The starting design was a 74-residue minibinder against a DUF4974 domain-containing protein from Chitinophaga pinensis. Its third strand lay along an exposed target strand, joined to it by backbone hydrogen bonds. All structures here were predicted, and each effect on binding is a judgment computed from the modelled interface, with nothing measured.

Target sequence: MEIRRCCCHPPFSRCVLVHEKTTSLCPGDGQYGHTDRADKHFLLPDSSEVWLNAASKLQYTQKDIGVREVWLDGEAWFHVRHTAENSRFIVHTYDKLSVEVLGTQFNVNNVGDKIAVVLQEGSVKLNITEQQGQTPTQLYLRPGEALRYNKTDGAYTKSKTDAEKAAAWTRGQLIMEDYTVADAIQFMQQVFDRHITVKDKKTLRYSISGSMPISYNADTMLIQFEKAFNTRFFRQDK

Starting design: DPLAELDYAAENAINPDEDIVEKLRKLAKKGKVKIKGLDLDDEDYGSLTVFYPSDDGDMKAFLFLIPRKDEDDE

Computed backbone of the complex, before any changes:
């Protein structure tokens, strides 16, 4: 009898890796999100494609044949395969908003106090459950539409958007739209595990738009902001 | 010359937004922009950054990402 081991973390219903022979080691690379410079592109057990951005975690489970569920902390681009059973695919954000599709291409950004959902192809149903026992608000997106949801006050807006910009990070580009220096520093501290301070705190309100290459080297990104605002950020490892 | 640098960015950047370029050109004619060529520490791209004031007085910047030309290329 061969010993089979499964190194899956809850809430996974089954291990993605199947070991037919004895092994003493879990594959460490596939346990959760990634912290490297590049996004990760992989297939879920249902053959749906996922691009998972840096500093993100995705967990997949299928408890019942009719429902596929993921929990996302961070940002991911999905190409969900339409199944013969018309199984629903649900993205949970650990908040009041969830995203339900059948076979759809879309981006979910669940970072900080905001959630953004952008639909490229297919259809999306959004469920917002304000409190337990209340009827959820249901919203629908068409291709080229986005919903932006504020976790703090529950406010949301639906608008038209360029879905290709929402996917730019899968191609190695960071698109900034009125992105403040404070937001950029917060992002860089989280992604690169660095402590960053500024000399002139009034620059924290300044905003940047445009694009730049995605870099997992915090020094490169900080140099851009230092040059752009003629200022200096102080980097501390501890 | 800010207008010449904006023309360069519109022609060479991978992210030329025609509406933004036209807005920045109008501000440049009024002397309200400052432009910096920034040398990214990146082998594939440089940048040109345009600074302009918002209505509220806060500074805004638009960063044009410009592909580098190898010195061995023509």
């Amino acid at each position: 009898m061969e010993i089979r081991r499964c190194c899956c973390h809850p809430p996974f219903s089954r291990c993605v890796l199947v070991h037919e022979k004895t092994t003493s080691l879990c594959p460490g690379d596939g346990q959760y999100g990634h912290t490297d410079r590049a996004d990760k592109h992989f297939l879920l057990p249902d053959s749906s494609e996922v691009w998972l951005n840096a500093a993100s975690k995705l967990q997949y489970t299928q408890k019942d044949i009719g429902v596929r569920e993921v929990w996302l902390d961070g940002e991911a681009w999905f190409h969900v395969r339409h199944t013969a059973e018309n199984s629903r695919f649900i993205v949970h954000t650990y908040d009041k908003l969830s995203v339900e599709v059948l076979g759809t291409q879309f981006n979910v950004n669940n970072v900080g106090d905001k959630i953004a959902v952008v639909l490229q192809e297919g259809s999306v149903k959004l469920n917002i459950t304000e409190q337990q026992g209340q009827t959820p608000t249901q919203l629908y997106l068409r291709p080229g539409e986005a919903l932006r949801y504020n976790k703090t006050d529950g406010a949301y807006t639906k608008s038209k958007t360029d879905a290709e910009k929402a996917a730019a990070w899968t191609r190695g580009q960071l698109i900034m739209e009125d992105y403040t220096v404070a937001d950029a520093i917060q992002f860089m501290q989280q992604v690169f595990d660095r402590h960053i301070t500024v000399k002139d705190k009034k620059t924290l309100r300044y905003s940047i738009s445009g694009s730049m290459p995605i870099s997992y080297n915090a020094d490169t990104m900080l140099i851009q902001f230092e040059k752009a605002f003629n200022t200096r950020f102080f980097r501390q490892d501890k | 010359d800010p207008l010449a640098e904006l023309d360069y960015a519109a022609e060479n950047a991978i992210n030329p937004d025609e509406d933004i370029v036209e807005k920045l050109r109008k501000l440049a004619k009024k002397g309200k922009v400052k432009i910096k060529g920034l040398d990214l520490d990146d082998e594939d791209y440089g940048s040109l950054t345009v600074f302009y004031p918002s209505d509220d007085g806060d500074m805004k910047a638009f960063l044009f990402l410009i592909p580098r030309k190898d010195e061995d290329d023509e």

Binder residues A61 and L63 paired with target S207 and S209, while nearby side chains covered target I208, M212, P213 and F229. Binder K60 added a salt bridge to target D178. This design served as the first lead. Below, residues belong to the binder unless marked as the target's.

The first variant combined S47->L, M59->F and A61->Y. S47 had grazed target Q224, M59 had brushed target Y206 and S207, and A61 had faced target I208 and F229. It underperformed badly in silico, with no reliable binding mode. Tyrosine may have been too bulky for the paired strands, though the other substitutions could also be responsible.

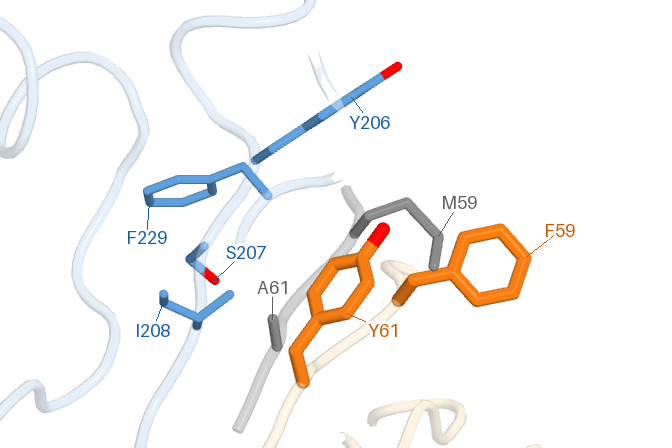
A61->Y and M59->F near target Y206, S207, I208 and F229, with old side chains gray, new ones orange and target residues blue. Here and below, any dashes link polar atoms that lie close in one sampled model; the discussion ignores those that don't recur across predictions.

L40->I, K60->S and L65->H altered a loop residue with no lasting contact, the partner of target D178, and a leucine resting on target M212 and P213. By the score, this variant was far inferior and could not be placed with confidence. Losing the charge pair and putting a more polar ring against nonpolar residues were both plausible costs.

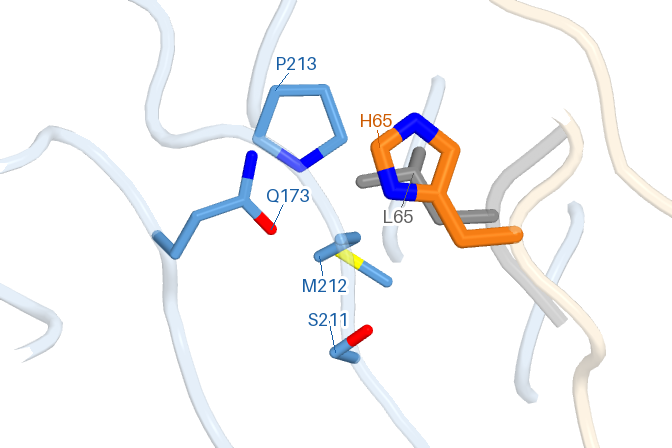
L65->H beside target Q173, S211, M212 and P213.

L38->A, F51->Y and L65->F came next. L38, in the first strand, had no steady partner; F51, in the second, lay on target F229; and L65 covered target M212 and P213. The set was expected to reduce affinity sharply. No dependable complex emerged, leaving no contacts to explain why, although shrinking L38 might have loosened the binder's own fold.

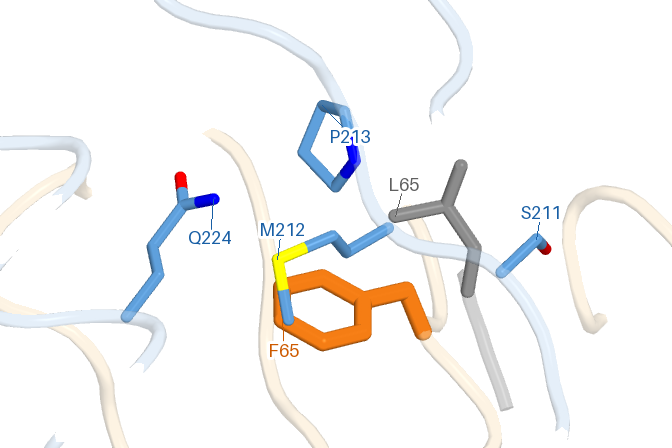
L65->F with target S211, M212, P213 and Q224.

Another variant carried N15->Q, L38->E, F51->V and K60->Y. Loop residue N15 had touched target S211, L38 had made no stable contact, and F51 and K60 had engaged target F229 and D178. It was far inferior by the score, and its placement was uncertain. It had probably given up both nonpolar coverage and the salt bridge.

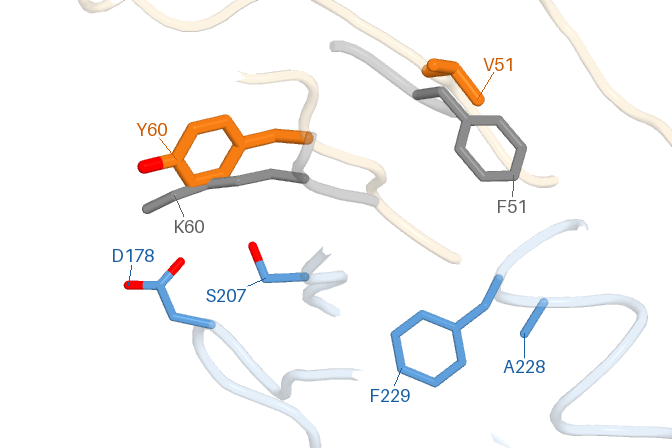
K60->Y and F51->V near target D178, S207, A228 and F229.

D39->E, at a loop position skimming target K227, was joined by F51->W, K60->L and L65->I, at the contacts with target F229, D178 and M212/P213. The variant fell far below the lead in silico, without a credible pose. All three K60 replacements had now failed, suggesting that its charge mattered, though none was tested alone.

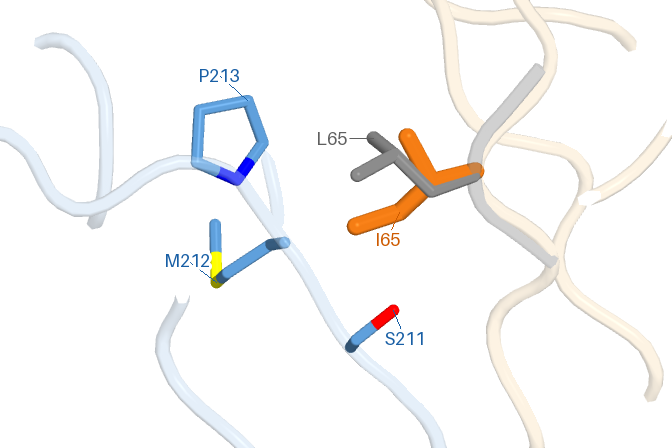
L65->I near target S211, M212 and P213, with the variant laid onto the earlier pose.

D58->E, M59->P and F62->Y changed the third strand and the loop entering it. D58 had lacked a steady partner, M59 had only brushed target Y206 and S207, and F62 had lain over target S209 and G210. This variant outperformed the start in silico and became the current lead. P59 packed against target Y206 and made a backbone hydrogen bond to target S207, Y62 kept the old ring's contacts, and E58 stayed free. N15 gained a backbone bond to target S211, while K36 lost its bond to target K227. Proline may have stiffened the loop and extended the pairing, but its share was not isolated.

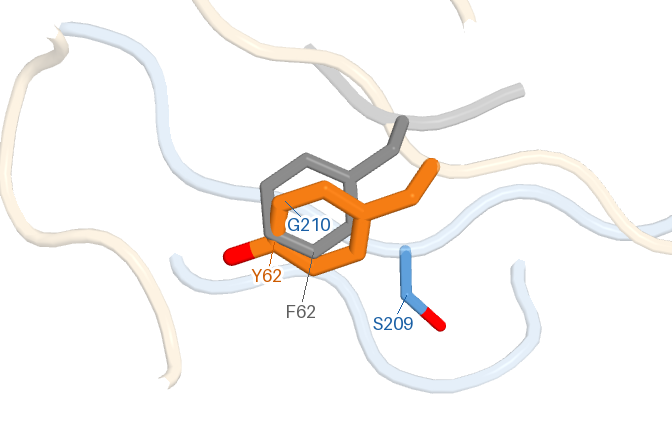
F62->Y over target S209 and G210.

N12->H, L38->F and K69->D affected a helix, a strand and a loop position, none in steady contact with the target. Predicted affinity was essentially unchanged, so the lead stayed. F38 reached target K227 and A228, but a salt bridge from D42 to target K227 disappeared. Gains and losses may have cancelled.

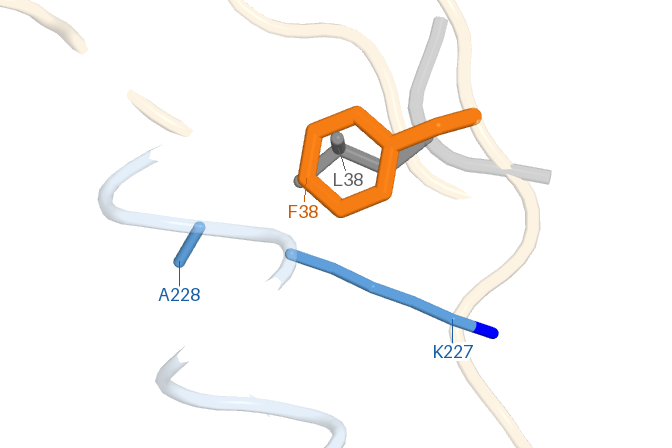
L38->F beside target K227 and A228, with the old binder laid onto the new pose.

L40->F, Y62->K and L63->I replaced an unengaged loop residue, the ring over target S209 and G210, and the leucine against target I208 and A228. A large drop in affinity was predicted. The binder shifted, I63 moved toward target Y206, and K62 paired with target D178 in place of K60. The new lysine may have drawn the strand out of register, which would also explain P59 leaving target Y206.

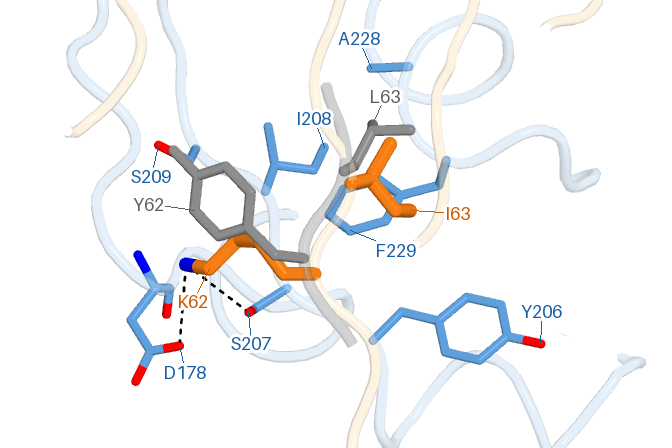
L63->I and Y62->K near target D178, Y206, I208 and S209, with the old binder laid onto the new pose.

Three arginines entered through D42->R, E58->R and L65->R. D42 had formed a salt bridge with target K227, E58 had been free, and L65 had touched target M212. The variant underperformed the current lead by a wide margin in silico. R42 moved to target Q224, leaving D41 to pair with target K227; R58 grazed target R205; and R65 lay on target M212 and P213. Added positive charge probably suited this basic and nonpolar surface poorly.

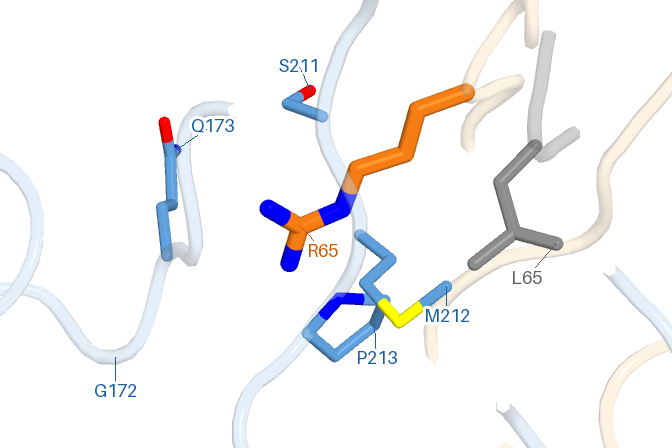
L65->R near target Q173, S211, M212 and P213.

N15->Q, L40->W and Y62->H were tried together. N15 had a backbone bond to target S211, L40 had no regular partner, and Y62 covered target S209 and G210. By the score, the result was much inferior. W40 reached target M212, P213 and Q224 and H62 stayed in place, but the N15 bond, the D42 salt bridge and Y45's packing on target P213 were lost. The tryptophan may have displaced its neighbors.

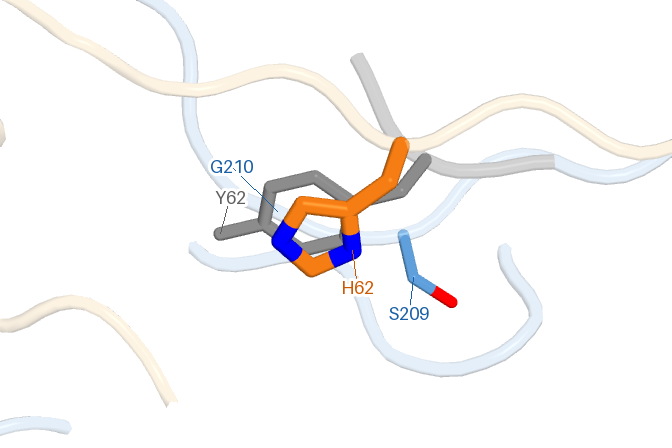
Y62->H against target S209 and G210.

I14->E, A61->G, Y62->F and L63->Q followed. I14 had skimmed target Q173, S211 and P213, A61 and L63 had flanked target I208, and Y62 had covered target S209 and G210. These substitutions were expected to reduce affinity. In a shifted pose, E14 hydrogen-bonded to target Q173 and Q63 to target S211, while F62 kept its contacts. G61 and Q63 still paired through the backbone but no longer packed on target I208, so polar bonds apparently could not replace nonpolar burial.

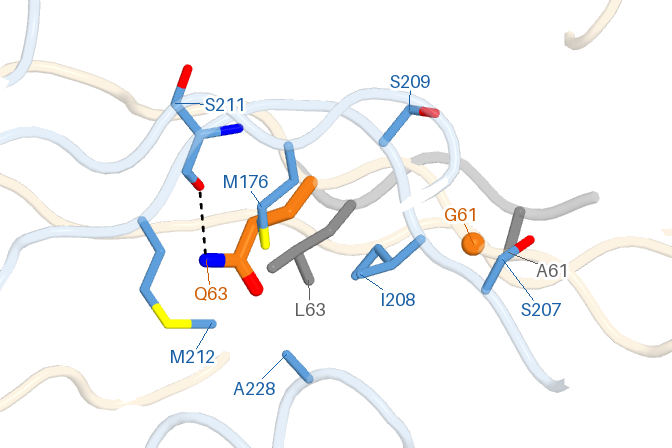
L63->Q and A61->G near target M176, I208, S211 and A228.

The next variant held L38->F, F51->Y, A61->L and L65->Y. In the current lead, L38 was unengaged, F51 touched target Y206, A61 touched target Y206 and I208, and L65 touched target M212. It was superior by the score and took over as the lead. L61 extended to target F229 while keeping its backbone bonds, Y51 added a hydrogen bond to target N230, Y65 covered target M212 and P213, and F38 met target K227. Fuller packing was the likely benefit. F38 and Y51 had each appeared earlier without a gain, so the combination may have mattered.

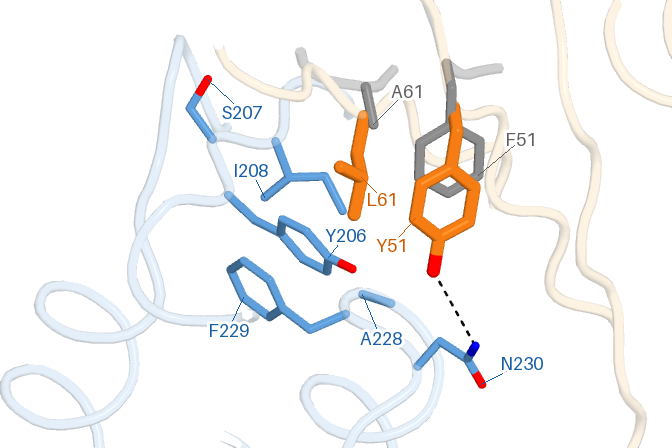
A61->L and F51->Y among target Y206, I208, F229 and N230.

I14->V, E43->P and L61->A altered a contact with target S211 and M212, a glancing one with target K227, and the leucine against target Y206, I208 and F229. In silico, the variant greatly underperformed the current lead. A61 kept only its backbone bonds, V14 barely reached the target, and Y45 and T49 lost their hold on the target helix. This supported a role for leucine at 61, although the proline could also have disturbed its loop.

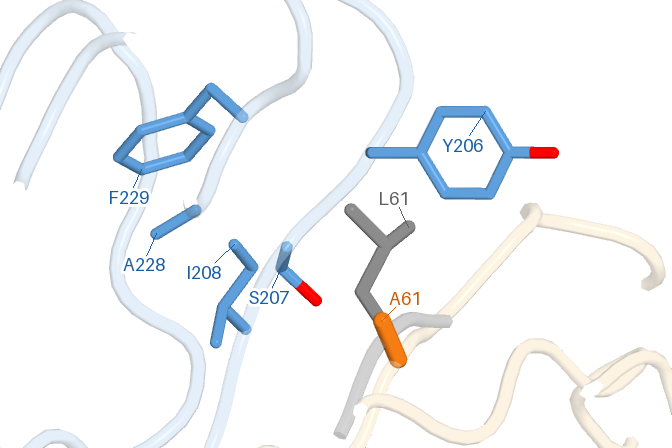
L61->A near target Y206, I208 and F229.

I14->S, D17->E, Y45->P and L63->F were then combined. I14 had packed on target S211 and M212, D17 had paired with target K165, Y45 had rested on target Q224 and K227, and L63 had sat among target M176, I208, M212 and A228. Affinity was expected to fall steeply, and no trustworthy pose was found. Proline may have disrupted the second strand, and phenylalanine may have overfilled the pocket.

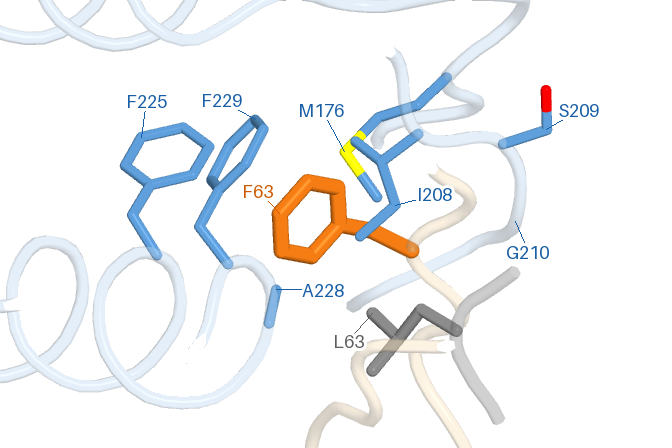
L63->F among target M176, I208, F225 and A228, with the variant laid onto the earlier pose.

N15->M, L40->N, P59->G and L63->D changed the contact with target S211, a free loop position, the proline on target Y206 and the pocket leucine. The variant was far inferior by the score, with no convincing placement. Burying an aspartate among nonpolar residues was a likely penalty, and glycine may have loosened the loop.

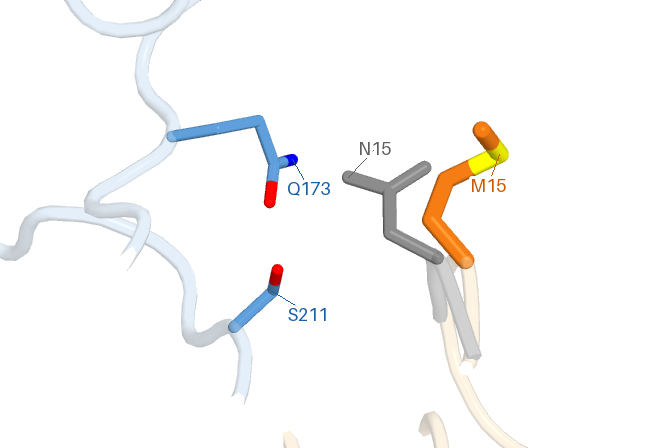
N15->M near target Q173 and S211, with the variant laid onto the earlier pose.

The best design overall carried D58->E, M59->P and F62->Y together with L38->F, F51->Y, A61->L and L65->Y. It far outperformed the start in silico, and its interface was predicted with confidence.

Final design: DPLAELDYAAENAINPDEDIVEKLRKLAKKGKVKIKGFDLDDEDYGSLTVYYPSDDGEPKLYLFYIPRKDEDDE

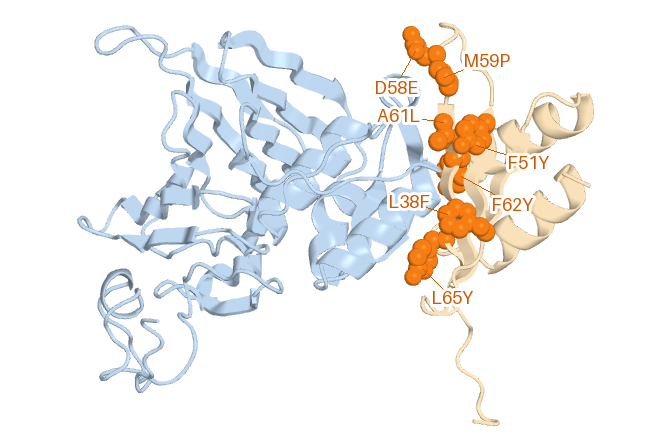
The final complex, with the target pale blue, the binder pale orange and side chains that differ from the start as orange spheres.

Overall, the predictions favored a binder strand paired with target S207 and S209, with leucines at 61 and 63 filling the nonpolar surface around target I208. They favored tyrosines at 62 over target G210, at 65 on target M212 and P213, and at 51 beside target Y206 and N230, with proline at 59 leading into the strand. At the rim, the preferred design placed I14 on target M212, set F38 and Y45 against target K227, and matched K60, D17 and E58 to target D178, K165 and R205. Since substitutions always came in groups, these preferences remained inferences. The predictions argued against replacing K60 or L63, putting glycine or tyrosine at 61, and adding positive charge near the target's basic residues.